A helix that presents alanine, glycine, isoleucine and tryptophan offers a partner little to hydrogen bond with and an uneven, largely nonpolar surface to cover. That is the problem posed by this site on an SRPBCC family protein from Nocardiaceae, where such a helix runs beside loops bearing proline and valine. The binder is a helical miniprotein of 94 residues. All structures and binding effects described here are computed, and none has been measured.

The target sequence: MTVVKVQRSIDAPIEVVFDAYTDHAALALVPGIVSAAVVRPGDTEPNGLGAIREVNAGVTWFREEITAFDRPVLMEYRIRRSRPPLQHRLGRVEFESTSPDTTLITWTSEFDSSVRGIGFVFGPASKIIASAGFSWILKCLDDRIGS

The starting binder: EEEEDEEDDEEAAELADALLEKLKKRNLDFLMYLAKEALEIFEEAKSSEDVQDAIALLDFMELSATEEEREVLERMRRVFRRRYRRYAEEEEEQ

The predicted pose of the binder on its target:
Amino acid sequence: MTVVKVQRSIDAPIEVVFDAYTDHAALALVPGIVSAAVVRPGDTEPNGLGAIREVNAGVTWFREEITAFDRPVLMEYRIRRSRPPLQHRLGRVEFESTSPDTTLITWTSEFDSSVRGIGFVFGPASKIIASAGFSWILKCLDDRIGS
Amino acid sequence: EEEEDEEDDEEAAELADALLEKLKKRNLDFLMYLAKEALEIFEEAKSSEDVQDAIALLDFMELSATEEEREVLERMRRVFRRRYRRYAEEEEEQ
Repeated sequence: MTVVKVQRSIDAPIEVVFDAYTDHAALALVPGIVSAAVVRPGDTEPNGLGAIREVNAGVTWFREEITAFDRPVLMEYRIRRSRPPLQHRLGRVEFESTSPDTTLITWTSEFDSSVRGIGFVFGPASKIIASAGFSWILKCLDDRIGS
Repeated sequence: EEEEDEEDDEEAAELADALLEKLKKRNLDFLMYLAKEALEIFEEAKSSEDVQDAIALLDFMELSATEEEREVLERMRRVFRRRYRRYAEEEEEQ
């Protein structure tokens, strides 16, 4: 089992950071993401519990279901389908106010990556690749909030 | 040994700059980010595992690289593998 965990401190109130992160379609604004959309809205709010998002990052593609949504502190998800195939156990994003105007976001993903994919084995490499990808998404999120 | 690392660091940085120039012409911010990350991991590496992480990022970038970018990536990989092999040998001797 592979566990990836990245963190970023963002200079914004927790409600702002949570709203920005959980706007799933805005992932399309991240350079390197080809497209992102909510293909099934959530039970009570479009981006919330039960929502299904599809994210196309070119060489990788994911369909993910939001499985917990505790505004403004927690979102969990499961990758239900992906290319290359991946046995995903849990995606968890935690938000913590470190001050009234500063939020610590912690993004954790647990998966088994023994499945072979596009021309090379993702196994051990998947940890650093996912870590770099998550960090990039959070950096872009931070940049969008600060603009 | 320290002199050898310094030469490898300089060579890696020159190759990274060449790669960044090519990626910048294609306006590929994510790949530029990955190139910088790979170089930083390589320069700060303390183990063969750290160097392997840097190599993995180069391998990932090759999936969407042009032929010219792939040529630079291959040269970078050769530099990174030299440090990988040295660290791996030291780890086996300990």

The binder meets the site with its second and third helices. From the second, Asp29, Phe30 and Tyr33 gather around the target's Trp136, while Ile41 reaches its Ile128. From the third, Asp53, Ala56, Leu57, Phe60 and Leu63 cover the target's Ala125, Ile128, Ile129, Val59 and Phe120. Each mutant is compared with the parent sequence, meaning the best binder up to that point.

The first mutant has glutamate in place of Met32, which makes no stable target contact, and alanine in place of Ile41, which rests on the target's Ile128. Predicted binding is reduced, and the parent sequence stays. Neither new residue holds a contact, and the binder's Phe30 loses the target's Gly133. Alanine is probably too short to cover Ile128, though the glutamate may share the blame.

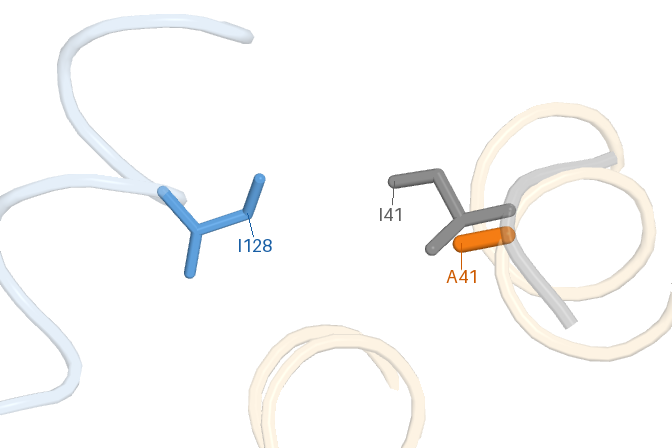
Alanine in place of Ile41 near the target's Ile128, with the old side chain gray, the new one orange and target residues blue. The close-ups each come from a single predicted structure, whose polar contacts are dashed; some don't hold up in repeat predictions, and the text doesn't count them.

On the third helix, glutamate in place of Asp53 is combined with arginine in place of Ala56. The original residues lie against the target's Ile128 and Ala125, respectively. This mutant is far inferior by the score, and it has no reliable docked position from which to read contacts. A long, charged arginine plausibly fits badly where a methyl group met a nonpolar surface, but the longer acid could also contribute.

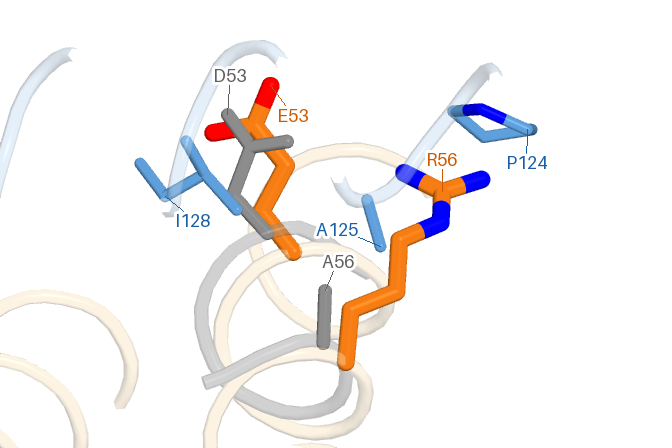
Arginine in place of Ala56 and glutamate in place of Asp53, with the target's Pro124, Ala125 and Ile128.

Next come valine in place of Tyr33, which lies on the target's Trp136, and tyrosine in place of Leu63, which meets its Phe120. Predicted binding is sharply reduced, and again the binder cannot be placed with confidence. Losing a broad ring beside the tryptophan is one likely cost, and adding a bulky one at position 63 may be another.

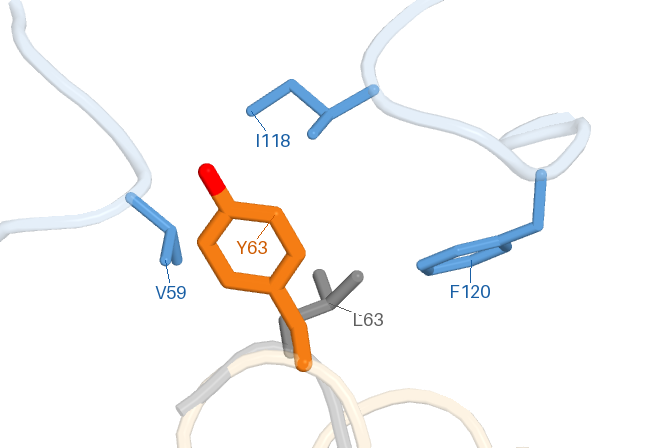
Tyrosine in place of Leu63, overlaid on the parent's pose, with the target's Val59, Ile118 and Phe120.

The binder's Phe30 sits against the target's Gly32, Gly133 and Trp136. A mutant with glutamate in place of Phe30 and phenylalanine in place of Leu63, the neighbor of the target's Phe120, is much inferior by the score. Its docking is uncertain too. Glycines leave room for a flat ring to approach the backbone, and a carboxylate there would presumably shed water with little compensation, although that effect cannot be separated from the change at 63.

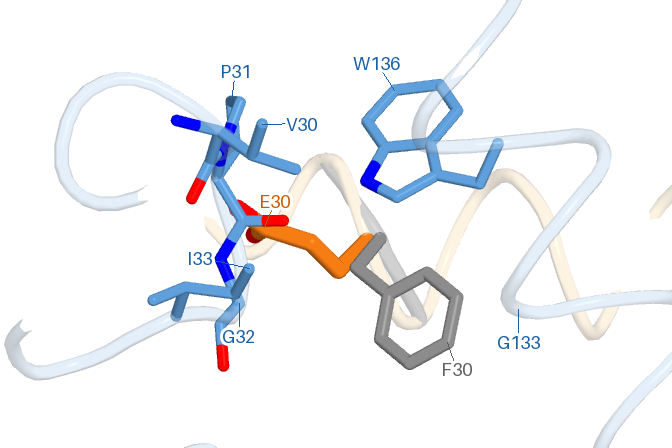
Glutamate in place of Phe30, superimposed on the parent's pose, with the target's Pro31, Gly32, Gly133 and Trp136.

Asparagine in place of Asp53, beside the target's Ile128, is paired with aspartate in place of Phe60, which spans its Val59 and Ile129. The result is a large reduction in predicted binding. Asn53 keeps Ile128, but Asp60 reaches only Ile129. Elsewhere, the binder's Phe30 and Leu63 lose the target's Gly133 and Phe120. The likelier cause is a small charged group replacing a ring between aliphatic side chains.

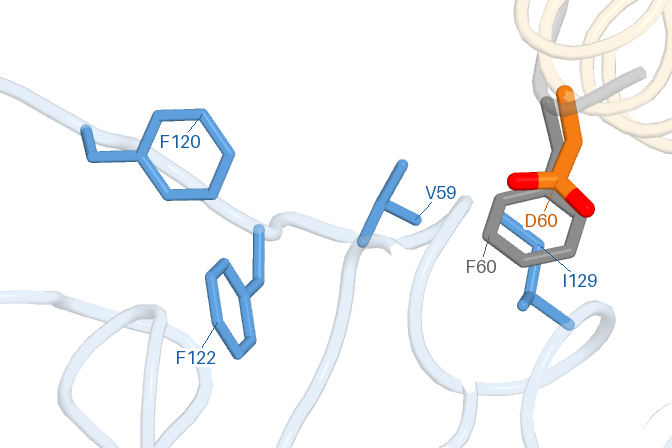
Aspartate in place of Phe60, with the target's Val59, Phe120, Phe122 and Ile129.

Back on the second helix, a mutant carries lysine in place of Asp29 and phenylalanine in place of Tyr33. Both original residues touch the target's Trp136, and the aspartate also meets its Pro31. The mutant is superior by the score and becomes the parent sequence. Lys29 retains the aspartate's partners, while Phe33 keeps Trp136 and adds the target's Ser135. Lysine's methylene chain may suit proline and indole rings better, and removing the tyrosine hydroxyl may let the ring settle closer. Either or both could account for the gain.

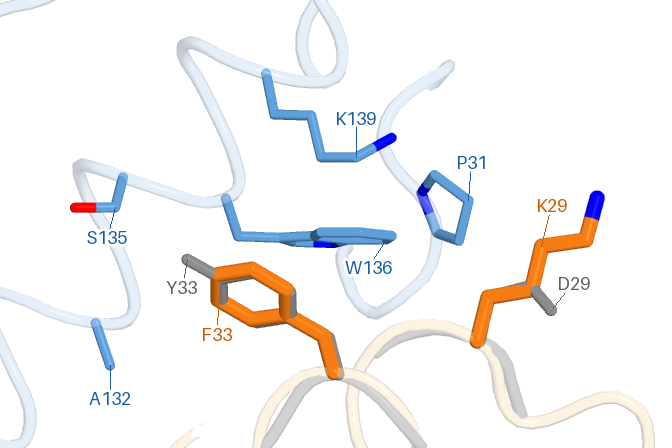
Phenylalanine in place of Tyr33 and lysine in place of Asp29, with the target's Pro31, Ser135 and Trp136.

On this background, leucine in place of Phe33 alters the contact with the target's Ser135 and Trp136, and isoleucine in place of Leu57 alters that with its Ile128 and Ile129. Predicted binding is greatly reduced. Leu33 merely grazes the target's Ala132, which the binder's Phe30 now also contacts, and Ile57 keeps only Ile128. Both replacements are hydrophobic, so the shortfall seems to be one of shape and reach.

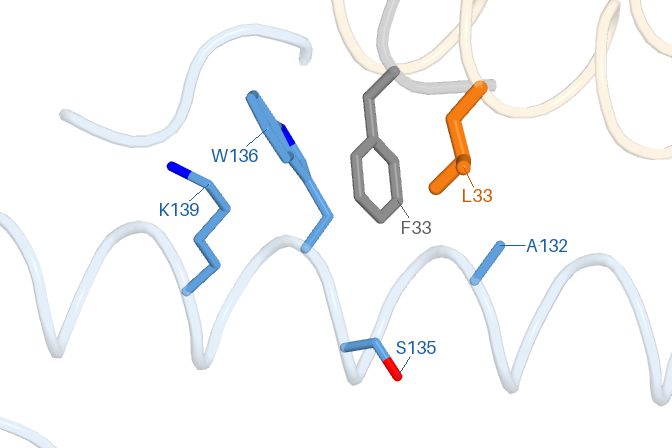
Leucine in place of Phe33, with the target's Ala132, Ser135, Trp136 and Lys139.

Another mutant has arginine in place of Leu63, next to the target's Phe120, and glutamate in place of Ser64, which only brushes its Val59. By the score it is inferior by a wide margin. Arg63 meets the target's Phe122 instead, and Glu64 remains marginal at Val59. This nonpolar patch probably offers little in return for bringing charges close to it.

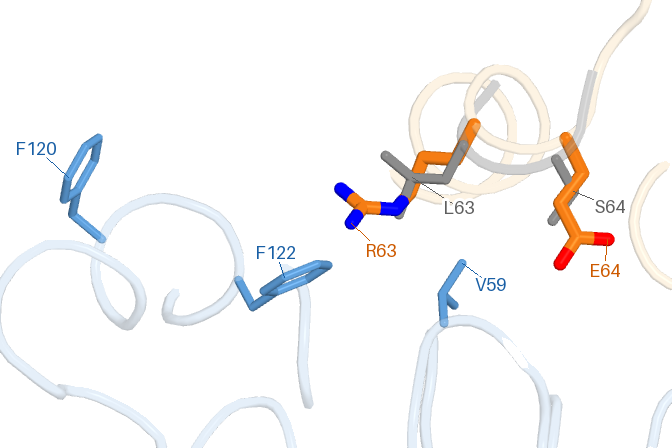
Arginine in place of Leu63 and glutamate in place of Ser64, with the target's Val59, Phe120 and Phe122.

Leucine in place of Phe42, which has no persistent target contact, comes with glycine in place of Ala56, which touches the target's Ala125. Predicted binding is essentially unchanged, and the parent sequence is kept. Leu42 stays clear of the target, and Gly56 makes only faint contact with Ala125. Unless the two effects cancel, the alanine's methyl group appears to contribute little.

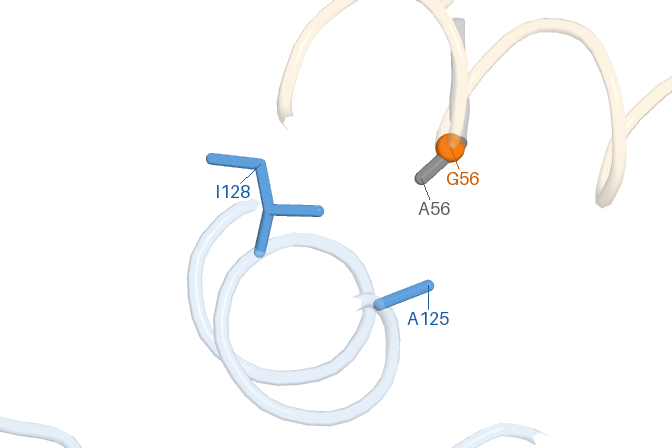
Glycine in place of Ala56, with the target's Ala125 and Ile128.

With valine in place of Leu57 and phenylalanine in place of Leu63, the substitutions fall at the contacts with the target's Ile128 and Ile129 and with its Phe120. The mutant is markedly inferior by the score. Val57 holds Ile128 but misses Ile129, as isoleucine did, and Phe63 trades Phe120 for the target's Val59 and Phe122. A short, β-branched side chain at 57 probably cannot span the two isoleucines, though the ring at 63 may also hurt.

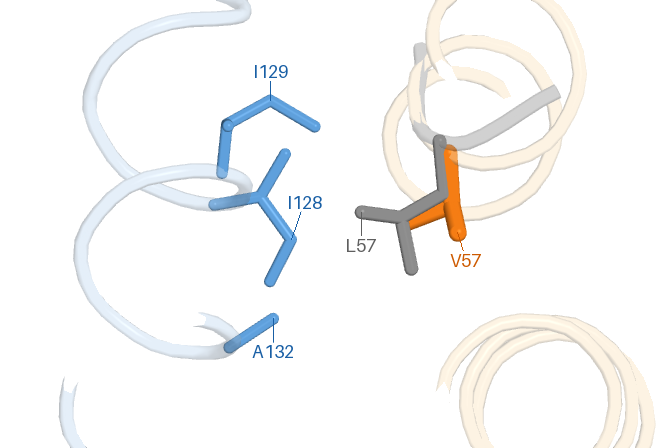
Valine in place of Leu57, with the target's Ile128, Ile129 and Ala132.

Leucine in place of Ala56, opposite the target's Ala125, is then joined by methionine in place of Leu57, over its Ile128 and Ile129. Predicted binding is heavily reduced. Leu56 adds the target's Pro124 to Ala125, yet Met57 loses Ile129. Methionine is long enough, so leucine's particular fork may be what matters at 57. Bulk at 56 could also hold the helices apart, which would fit the results with arginine and glycine.

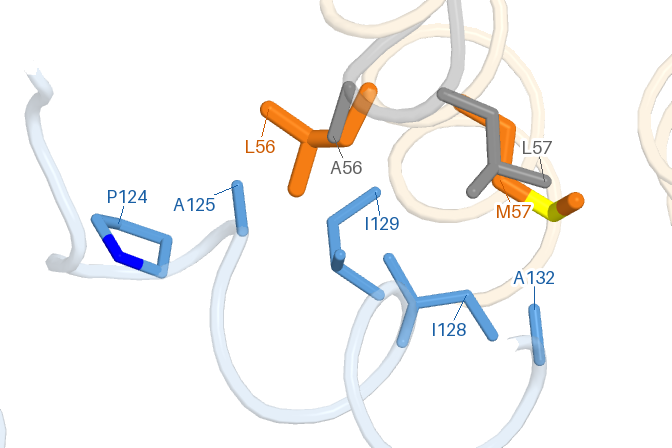
Methionine in place of Leu57 and leucine in place of Ala56, with the target's Pro124, Ala125, Ile128 and Ile129.

In the parent sequence, Phe60 now contacts the target's Phe122 as well as Val59 and Ile129, while Leu63 meets its Phe120. Tryptophan in place of Phe60, together with tyrosine in place of Leu63, gives a mutant that is far inferior by the score. Trp60 keeps Val59 and Ile129 but loses Phe122, and Tyr63 only skims the target's Val59, Ile118, Gly119 and Phe120. The larger rings seem unable to seat closely together here.

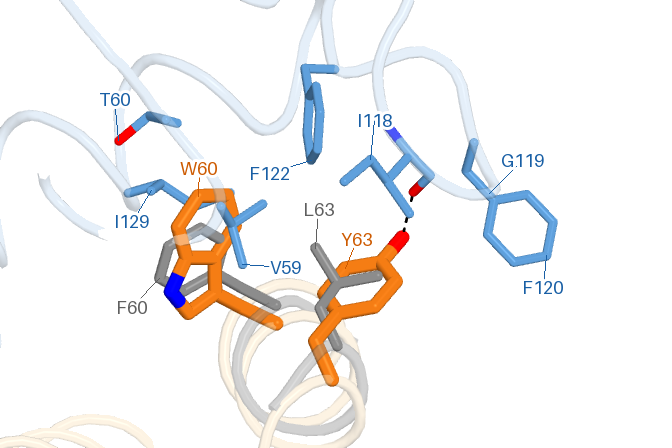
Tryptophan in place of Phe60 and tyrosine in place of Leu63, with the target's Val59, Phe120, Phe122 and Ile129.

A further mutant has valine in place of Phe30, which in this parent lies on the target's Gly133 and Trp136, and isoleucine in place of Leu34, which lightly touches its Ala132. Predicted binding is much reduced, and no dependable pose emerges. Valine probably leaves the ring's space unfilled, and both new residues are β-branched, which tends to strain a helix.

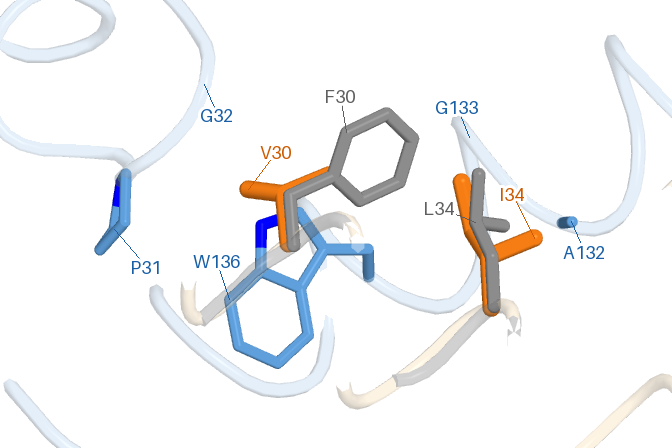
Valine in place of Phe30 and isoleucine in place of Leu34, overlaid on the parent's pose, with the target's Ala132, Gly133 and Trp136.

Valine in place of Phe30 also appears alongside alanine in place of Leu63, changing the contacts with the target's Gly133 and Trp136 and with its Phe120. The score marks this mutant as greatly inferior, and its placement is likewise unresolved. Similar losses with glutamate and valine, beside different companions, suggest that position 30 needs its ring, though it is never changed alone.

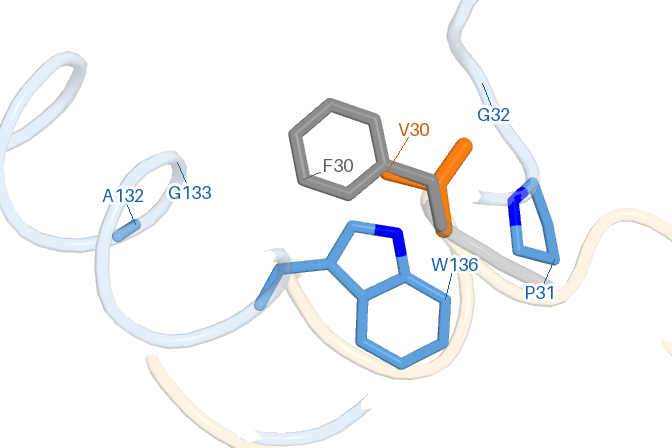
Valine in place of Phe30, with the target's Pro31, Gly32, Gly133 and Trp136.

Glutamate in place of Asp8, in the first helix, accompanies alanine in place of Leu28, in the loop before the second. Neither original residue has a lasting target contact. Predicted binding is improved, and both substitutions enter the parent sequence. The new residues make no steady contact either, so the interface does not explain the gain. Glutamate favors helices more than aspartate does, but any benefit to the fold is conjecture.

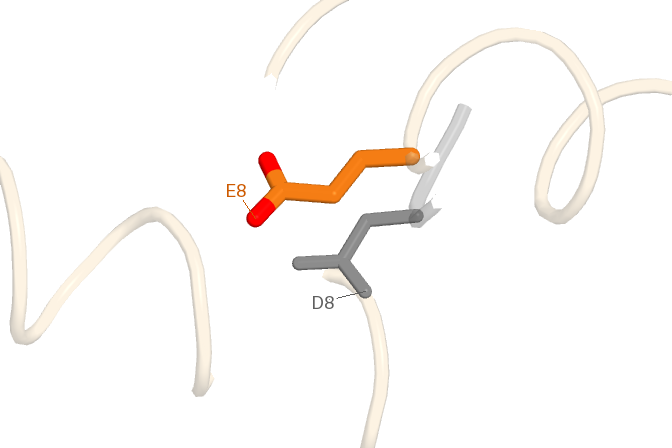
Glutamate in place of Asp8, with no target residue near enough to be drawn.

Glycine in place of Lys29, which lies against the target's Pro31 and Trp136, is combined with valine in place of Glu43, which has no regular partner on the target. This mutant is substantially inferior by the score, and neither substitution is kept. Gly29 loses Pro31 and scarcely reaches Trp136, while Val43 gains nothing. Lost packing at 29 is the likely cost, and both residues may also weaken the helix.

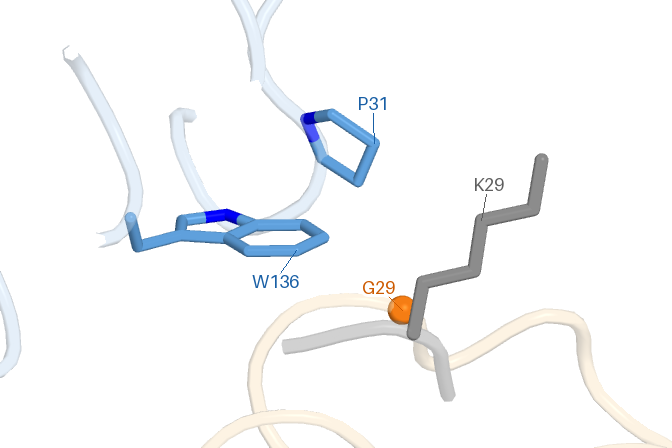
Glycine in place of Lys29, with the target's Pro31 and Trp136.

The best design therefore carries Glu8, Ala28, Lys29 and Phe33. It is far superior to the starting binder by the score, and its interface is predicted with confidence.

The final binder: EEEEDEEEDEEAAELADALLEKLKKRNAKFLMFLAKEALEIFEEAKSSEDVQDAIALLDFMELSATEEEREVLERMRRVFRRRYRRYAEEEEEQ

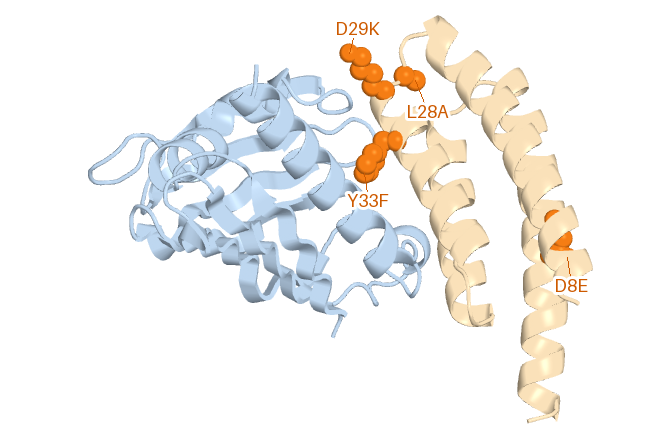
The whole final complex, with the target pale blue, the binder pale orange and the side chains that differ from the start as orange spheres.

The predictions favor a closely fitted, mostly nonpolar face, with the caution that every substitution came in a pair. Around the target's Trp136, they favor lysine at binder position 29, also reaching Pro31, and phenylalanines at 30 and 33. In the final model the ring at 30 meets the target's Gly32, and that at 33 extends to its Ser135 and Lys139. Further along, they favor the binder's Ile41 and Asp53 against Ile128, a small residue at 56 opposite Ala125, Leu57 across Ile128 and Ile129, and Phe60 between Val59 and Ile129. Leucine remains the safest choice at 63, since every mutant altering it scores much lower, although it is not among the final model's firm contacts. The predictions disfavor acids at 30 or 60, aliphatic replacements for the rings at 30 and 33, glycine at 29, near substitutes for Leu57, and extra bulk at 56, 60 or 63.